# Substitutions in a minibinder against a DUF2470 domain-containing protein

The binder covers a mostly helical surface of a DUF2470 domain-containing protein from Micrococcales. One side of this surface comes from near the N-terminus of the target sequence and the other from near its C-terminus. Together they present aromatic and aliphatic side chains bordered by charged and polar ones. The binder is a 64-residue minibinder that meets them with its second and third helices and the neighboring loops.

Target sequence: MFEPPDDVVAFIADYMNETHQDALAEIAVAHGASARSARIVGMSGAVLTLAVIDAGGARQDVDIPWPAPLSAREDIRRHLQEMQEEARFGRS

Starting binder sequence: MARRRSRRELVEELARELERENGGDPDGLSIREYAELFPPEEDSEDFYDKLFRILLRFRARARR

Here is the predicted structure of the unmutated complex.
Amino acid sequence: MFEPPDDVVAFIADYMNETHQDALAEIAVAHGASARSARIVGMSGAVLTLAVIDAGGARQDVDIPWPAPLSAREDIRRHLQEMQEEARFGRS
Amino acid sequence: MARRRSRRELVEELARELERENGGDPDGLSIREYAELFPPEEDSEDFYDKLFRILLRFRARARR
């Protein structure tokens, strides 16, 4: 299992938090969070960690498993895209 | 003889510099490939300003 270095984690979090906040909120909602907004606050080879803010302003950190354990750093962006697409096209 | 460069061109040049300095971009692929997988809602100078600042922050962190 690939564990992303801290500088890789920081870069991806900066990019997603600045430019794709809506995608993160969608992913959080698809995993059962009552998310008004979400930010990446960490990741490991096994999980993506989001800080979720609900409509009342309460914060909770949630660990969301990757679709598969990371095997290379390239998996991170692919998994993020897959998770967002599933969130958008997965209707209840 | 220099011409003005767009913000996008400056971002692309900085990304290439980081690739050369570090043996690859921060995630093993170029910033362009990241943008292709997660396109912005708007292709604007504001987006490229944010991206430029993100790359500079990464560069500063990597040099520590």

All structures and effects on binding described here are computed estimates, and none has been measured. Each variant is built from the current lead and compared with it, beginning with the starting binder. Substitutions always refer to the binder.

## 1. Y34W and A35L

Both positions lie in helix 2, where Y34 rests against target I12, Y15 and R77, and A35 only grazes target Y15. With the two substitutions, predicted binding moves upward, and the variant becomes the current lead.

W34 keeps the tyrosine's partners and adds target F11 and L80, while L35 remains at the margin of target Y15. The larger indole ring probably covers the hydrophobic surface more fully, although its contribution cannot be separated from that of the leucine.

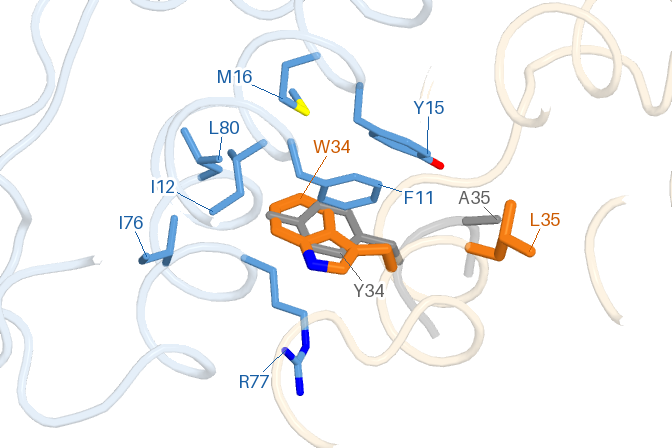
Y34W and A35L, with old side chains in gray, new ones in orange, and target residues including F11, Y15, R77 and L80 in blue. The close-ups each come from a single predicted structure, whose polar contacts are dashed; the text counts only contacts that most of the models share.

## 2. E33D and I54Y

E33 in helix 2 lies against target R77 and forms a salt bridge with it, and I54 in helix 3 contacts target F11, D14 and E18. Together the substitutions are expected to lower affinity sharply, and neither is kept.

The variant cannot be placed reliably on the target. Aspartate may be too short for the salt bridge, or tyrosine too bulky for the isoleucine's space.

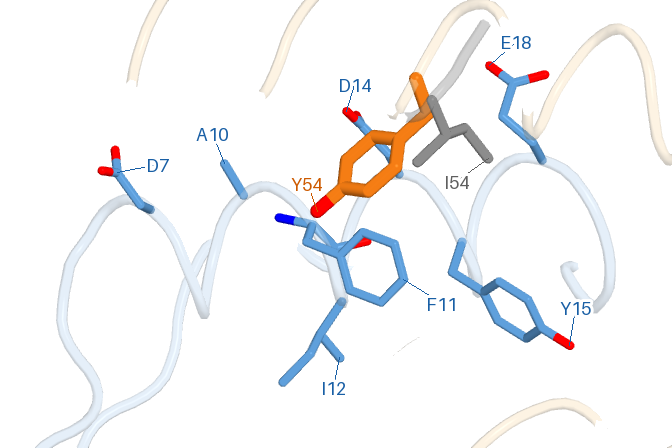
I54Y, with the variant laid onto the earlier design's pose, near target F11, D14, Y15 and E18.

## 3. W34Y and F38T

W34 spans target F11, I12, Y15, R77 and L80. F38, in the loop after helix 2, contacts target Y15, M16, H20, L80 and Q81 and has a backbone hydrogen bond to that Y15. The computed effect of replacing both is unfavorable for binding, so the current lead stands.

No dependable binding geometry emerges. Shrinking two side chains plausibly removes too much hydrophobic contact, but the share of each is unknown.

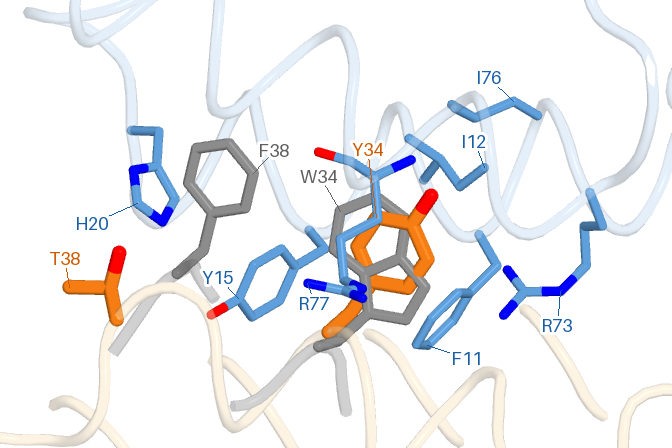
W34Y and F38T, with target residues including F11, Y15, H20 and R77.

## 4. D25A and L29I

In the loop before helix 2, D25 has no persistent partner on the target and L29 touches target F11. When modelled, the pair neither helps nor hurts binding appreciably, and it is not carried forward.

A25 is likewise unengaged, I29 only brushes target R77, and binder F58 loses contact with target D7. The result suggests that the loop tolerates some rearrangement.

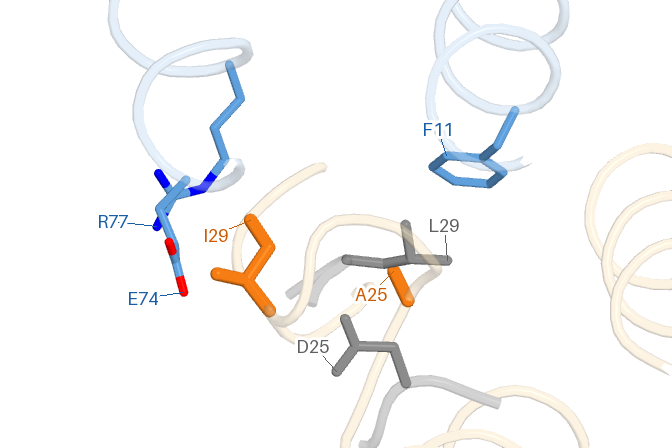
L29I and D25A, with the old binder laid onto the new pose, near target F11, E74 and R77.

## 5. F38P

Here loop residue F38 is replaced alone, having contacted target Y15, M16, H20, L80 and Q81. Judged against the current lead, the variant's predicted hold on the target is about as firm, and F38 is retained.

P38 makes no lasting contact, but new ones appear in the loop before helix 2. Binder P26 forms a backbone hydrogen bond to target R73, D27 meets target F2, and L29 meets target V8. These may compensate for the missing ring, so an unchanged outcome need not mean that the replaced residue was idle.

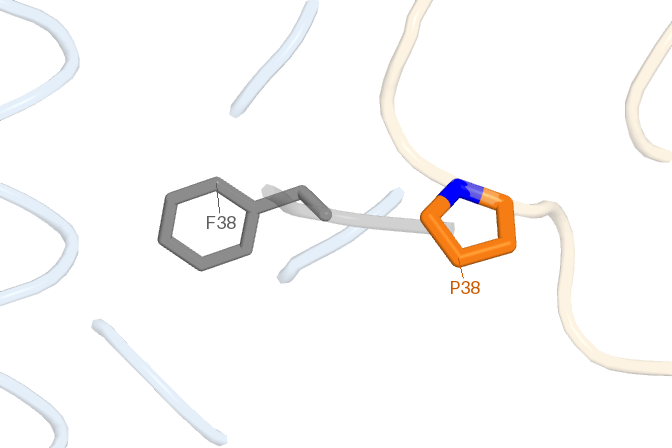
F38P, with the old binder laid onto the new pose and no target residue close enough to be drawn.

## 6. D43E and F58Y

Loop residue D43 does not consistently touch the target, whereas F58 in helix 3 sits against target D7 and F11. The double change increases the binder's predicted affinity, and both substitutions enter the current lead.

E43 remains unengaged and Y58 keeps the same partners. Binder L35 settles against target Y15 as F38 gives up its packing there. A tyrosine hydroxyl may suit the boundary between an aromatic and an acidic target residue, but the contacts do not clearly explain the gain.

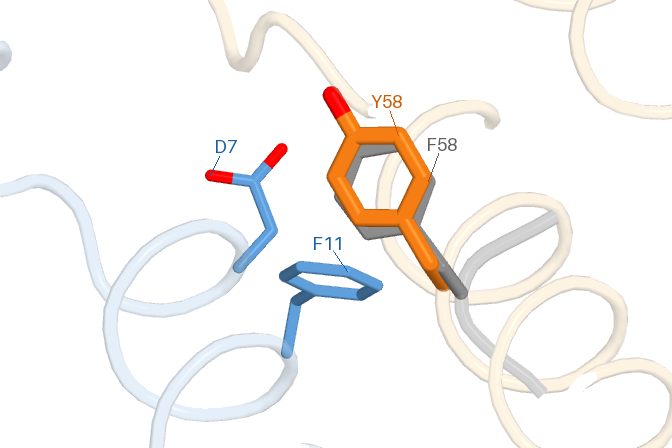
F58Y beside target D7 and F11.

## 7. L55H and R61F

In helix 3, L55 makes glancing contact with target F11, and R61 lies against target A10. Modelled binding falls steeply with these substitutions, and the variant is set aside.

Its position on the target is uncertain. Histidine brings polarity close to a hydrophobic patch, and phenylalanine removes a positive charge near an acidic stretch of the target. Either could account for the loss.

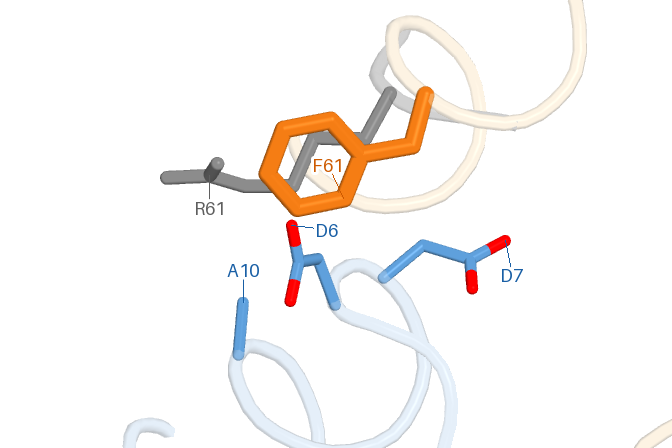
R61F, with the variant laid onto the earlier design's pose, near target D6, D7 and A10.

## 8. P40A

P40, in the loop between helices 2 and 3, rests on target T19. P40A is expected to lower affinity for the target, so the proline stays.

A40 does not maintain that contact. Because proline also restricts the backbone, the loss may reflect both reduced packing and a more flexible loop.

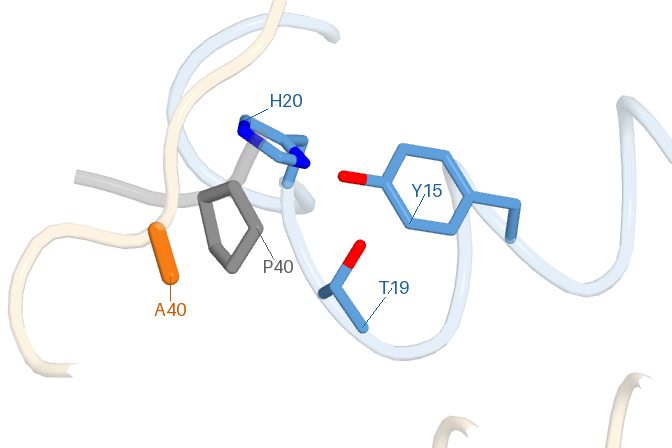
P40A with target Y15, T19 and H20.

## 9. S30L and P40Y

These loop positions flank helix 2, with S30 lightly touching target R73 and P40 contacting target T19. The predicted effect is strongly unfavorable for binding, and the current lead is unchanged.

L30 lies more fully against target R73, but Y40 finds no stable partner. Binder F38 regains packing with target Y15 while losing its backbone hydrogen bond to it. As with P40A, removing the proline may disturb the loop, although S30L could also contribute.

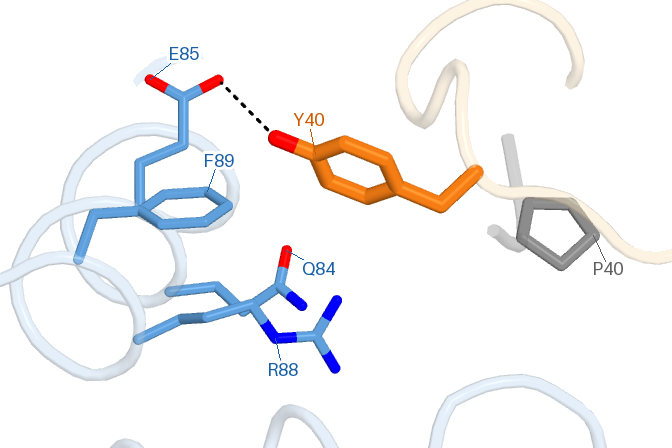
P40Y, with the old binder laid onto the new pose, near target Q84, E85, R88 and F89.

## 10. S30F and F38N

S30 skims target R73. In the current lead, F38 contacts target M16, H20, R77, L80 and Q81, with backbone hydrogen bonds to target Y15 and H20. In the computed comparison, the pair hurts binding greatly and is discarded.

F30 reaches target F11 and I12, but N38 keeps only the backbone bond to target Y15. Binder E33 loses its packing against target R77, and binder D27 approaches the similarly charged target D7. Unlike in F38P, the contacts gained elsewhere apparently fail to offset those lost.

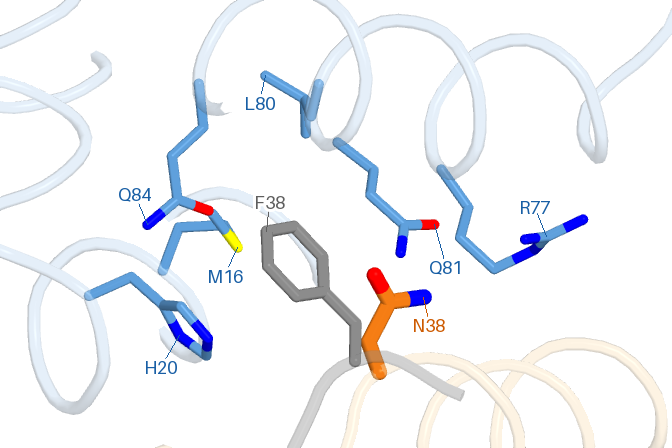
F38N among target M16, H20, R77, L80, Q81 and Q84.

## 11. L35F and R57K

L35 in helix 2 contacts target Y15, and R57 in helix 3 forms a salt bridge with target D14. Compared with the current lead, this variant is predicted to hold the target far more loosely, and it is not adopted.

F35 only grazes target Y15 despite its size, K57 preserves the salt bridge, and binder G28 loses a backbone hydrogen bond to target R73. The rigid ring may fit poorly, and lysine offers fewer hydrogen-bonding options than arginine, but these modest changes do not fully explain so large a drop.

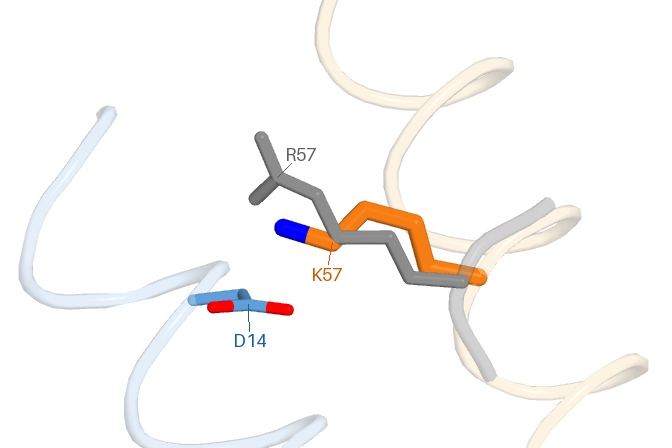
R57K opposite target D14.

## 12. E41T and R57V

Loop residue E41 has no regular target contact at this stage, while R57 pairs with target D14. These substitutions greatly decrease the binder's computed affinity, and both original residues remain.

Neither T41 nor V57 engages the target. Binder D27 gains contact with target R73, but G28 again loses its backbone bond to that residue. The missing salt bridge is a plausible cause, though the variant carrying K57 keeps the bridge and also fares poorly, so charge alone may not be enough.

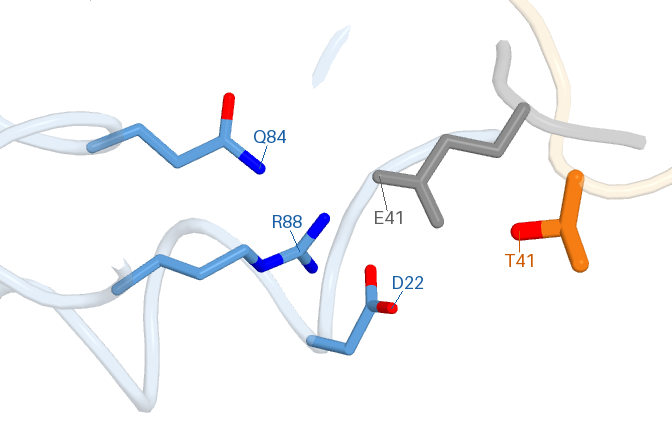
E41T with target D22, Q84 and R88.

## 13. F38Y

This substitution adds a hydroxyl to the loop phenylalanine that lies among target M16, H20, R77, L80 and Q81. Predicted binding shifts upward, and Y38 joins the current lead.

Y38 preserves those contacts and the backbone bonds to target Y15 and H20, and adds a hydrogen bond to target Q84. Binder D27 also meets target F2. The gain belongs to this single substitution, probably because it reaches a polar partner without sacrificing aromatic packing.

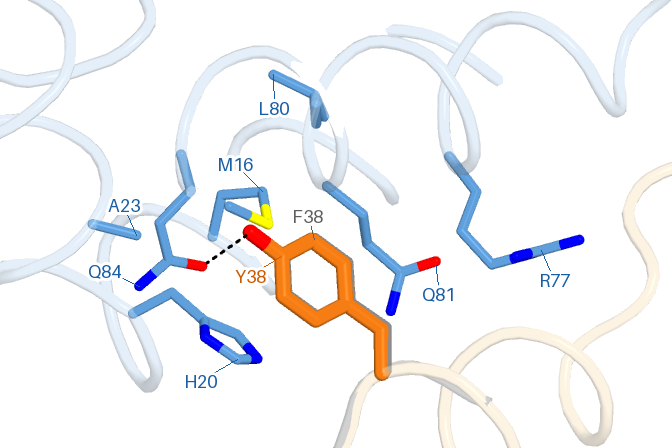
F38Y surrounded by target residues including M16, H20, L80, Q81 and Q84.

## 14. S6E and L29V

S6 in helix 1 makes no sustained contact with the target, and loop residue L29 touches target V8 and F11. The pair is expected to raise affinity and is carried forward.

E6 stays out of the interface and V29 keeps the leucine's partners. Binder D25 gains a backbone hydrogen bond to target R73, while W34 loses contact with target M16 and R57 loses a salt bridge to target E18. Valine may let the loop sit closer, or glutamate may act indirectly through helix 1, but the mixed contact changes leave the cause open.

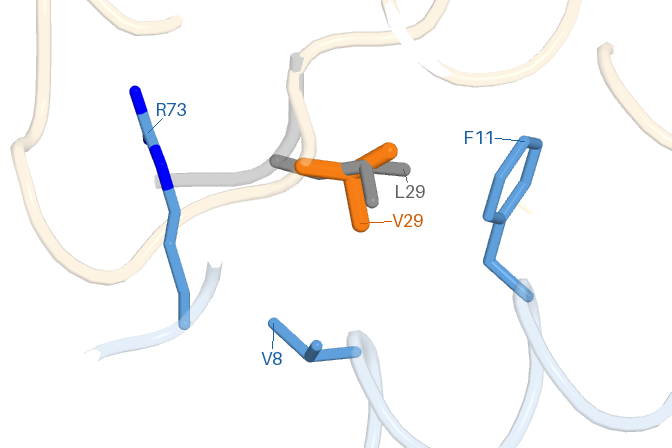
L29V near target V8, F11 and R73.

## 15. G28A

G28, in the loop before helix 2, forms a backbone hydrogen bond to target R73. The modelled effect of alanine here is essentially neutral for binding, and the current lead keeps glycine.

A28 makes the same bond. Binder E33 gains a salt bridge with target R73, and R61 gains contact with target D7. In exchange, D25 loses its bond to target R73, W34 its packing with target I76, and L35 its packing with target Y15. These changes may roughly cancel.

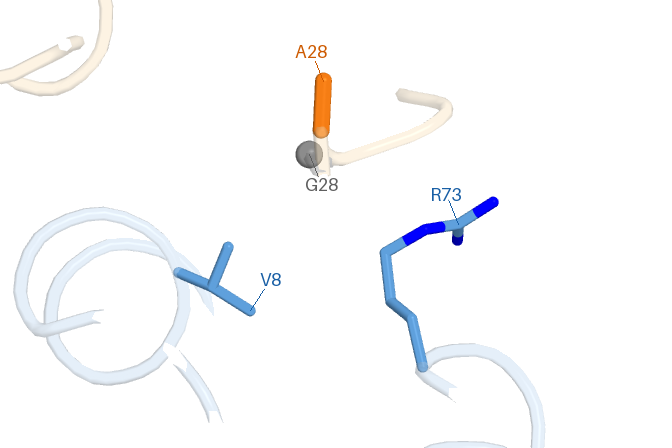
G28A beside target V8 and R73.

## 16. D27N and F47Y

Loop residue D27 lies against target F2, and F47 in helix 3 against target T19. When evaluated, the substitutions help predicted binding, and the variant becomes the current lead.

N27 and Y47 retain those partners, and binder W34 recovers its contact with target M16. A neutral amide may be easier to accommodate beside a phenyl ring than a carboxylate is, and tyrosine may suit the partly polar threonine. Neither substitution is tested alone.

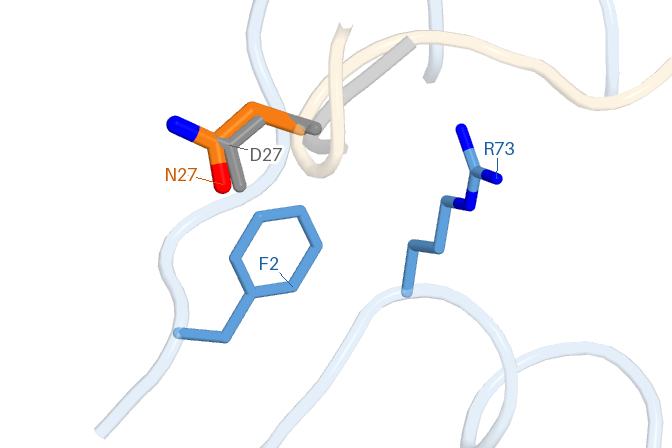
D27N with target F2 and R73.

## The final design and what the target favors

Variant 16 is the best design overall and is predicted to bind far better than the starting binder, with a confidently modelled interface. It carries S6E, D27N, L29V, Y34W, A35L, F38Y, D43E, F47Y and F58Y.

Final binder sequence: MARRRERRELVEELARELERENGGDPNGVSIREWLELYPPEEESEDYYDKLFRILLRYRARARR

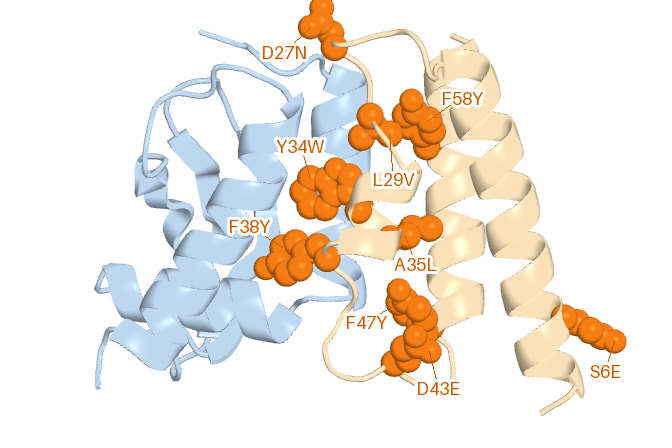
The whole final complex, with the target in pale blue, the binder in pale orange and side chains that differ from the start as orange spheres.

The predictions favor large aromatic side chains at the center of the interface. Tryptophan at binder position 34 spans the target surface from F11 and Y15 to I76 and L80. Tyrosine at 38 covers target M16, H20 and L80 while bonding to Q84, and is the only gain traced to a single substitution. Proline is tolerated there alongside new contacts elsewhere, whereas variants containing threonine or asparagine fare worse. Around this center, binder V29, I31, I54 and Y58 enclose target F11, and L35 and L51 contact target Y15.

At the rim, the favored design matches charges. Binder R53, R57 and R61 face target E18 and D14, while binder E33 and E41 pair with target R77 and R88. The predictions also favor proline at binder position 40, which joins Y47 against target T19, and a loop before helix 2 whose backbone can bond to target R73.

The clearest change to avoid is replacing binder P40. On the less direct evidence of paired substitutions, the predictions also discourage bulky residues at binder position 30, aromatic rings at 35 or 54, shortening E33, histidine at 55, and replacing R57 or R61. Overall, they favor conservative substitutions that preserve existing packing while extending it or adding a polar contact at its edge.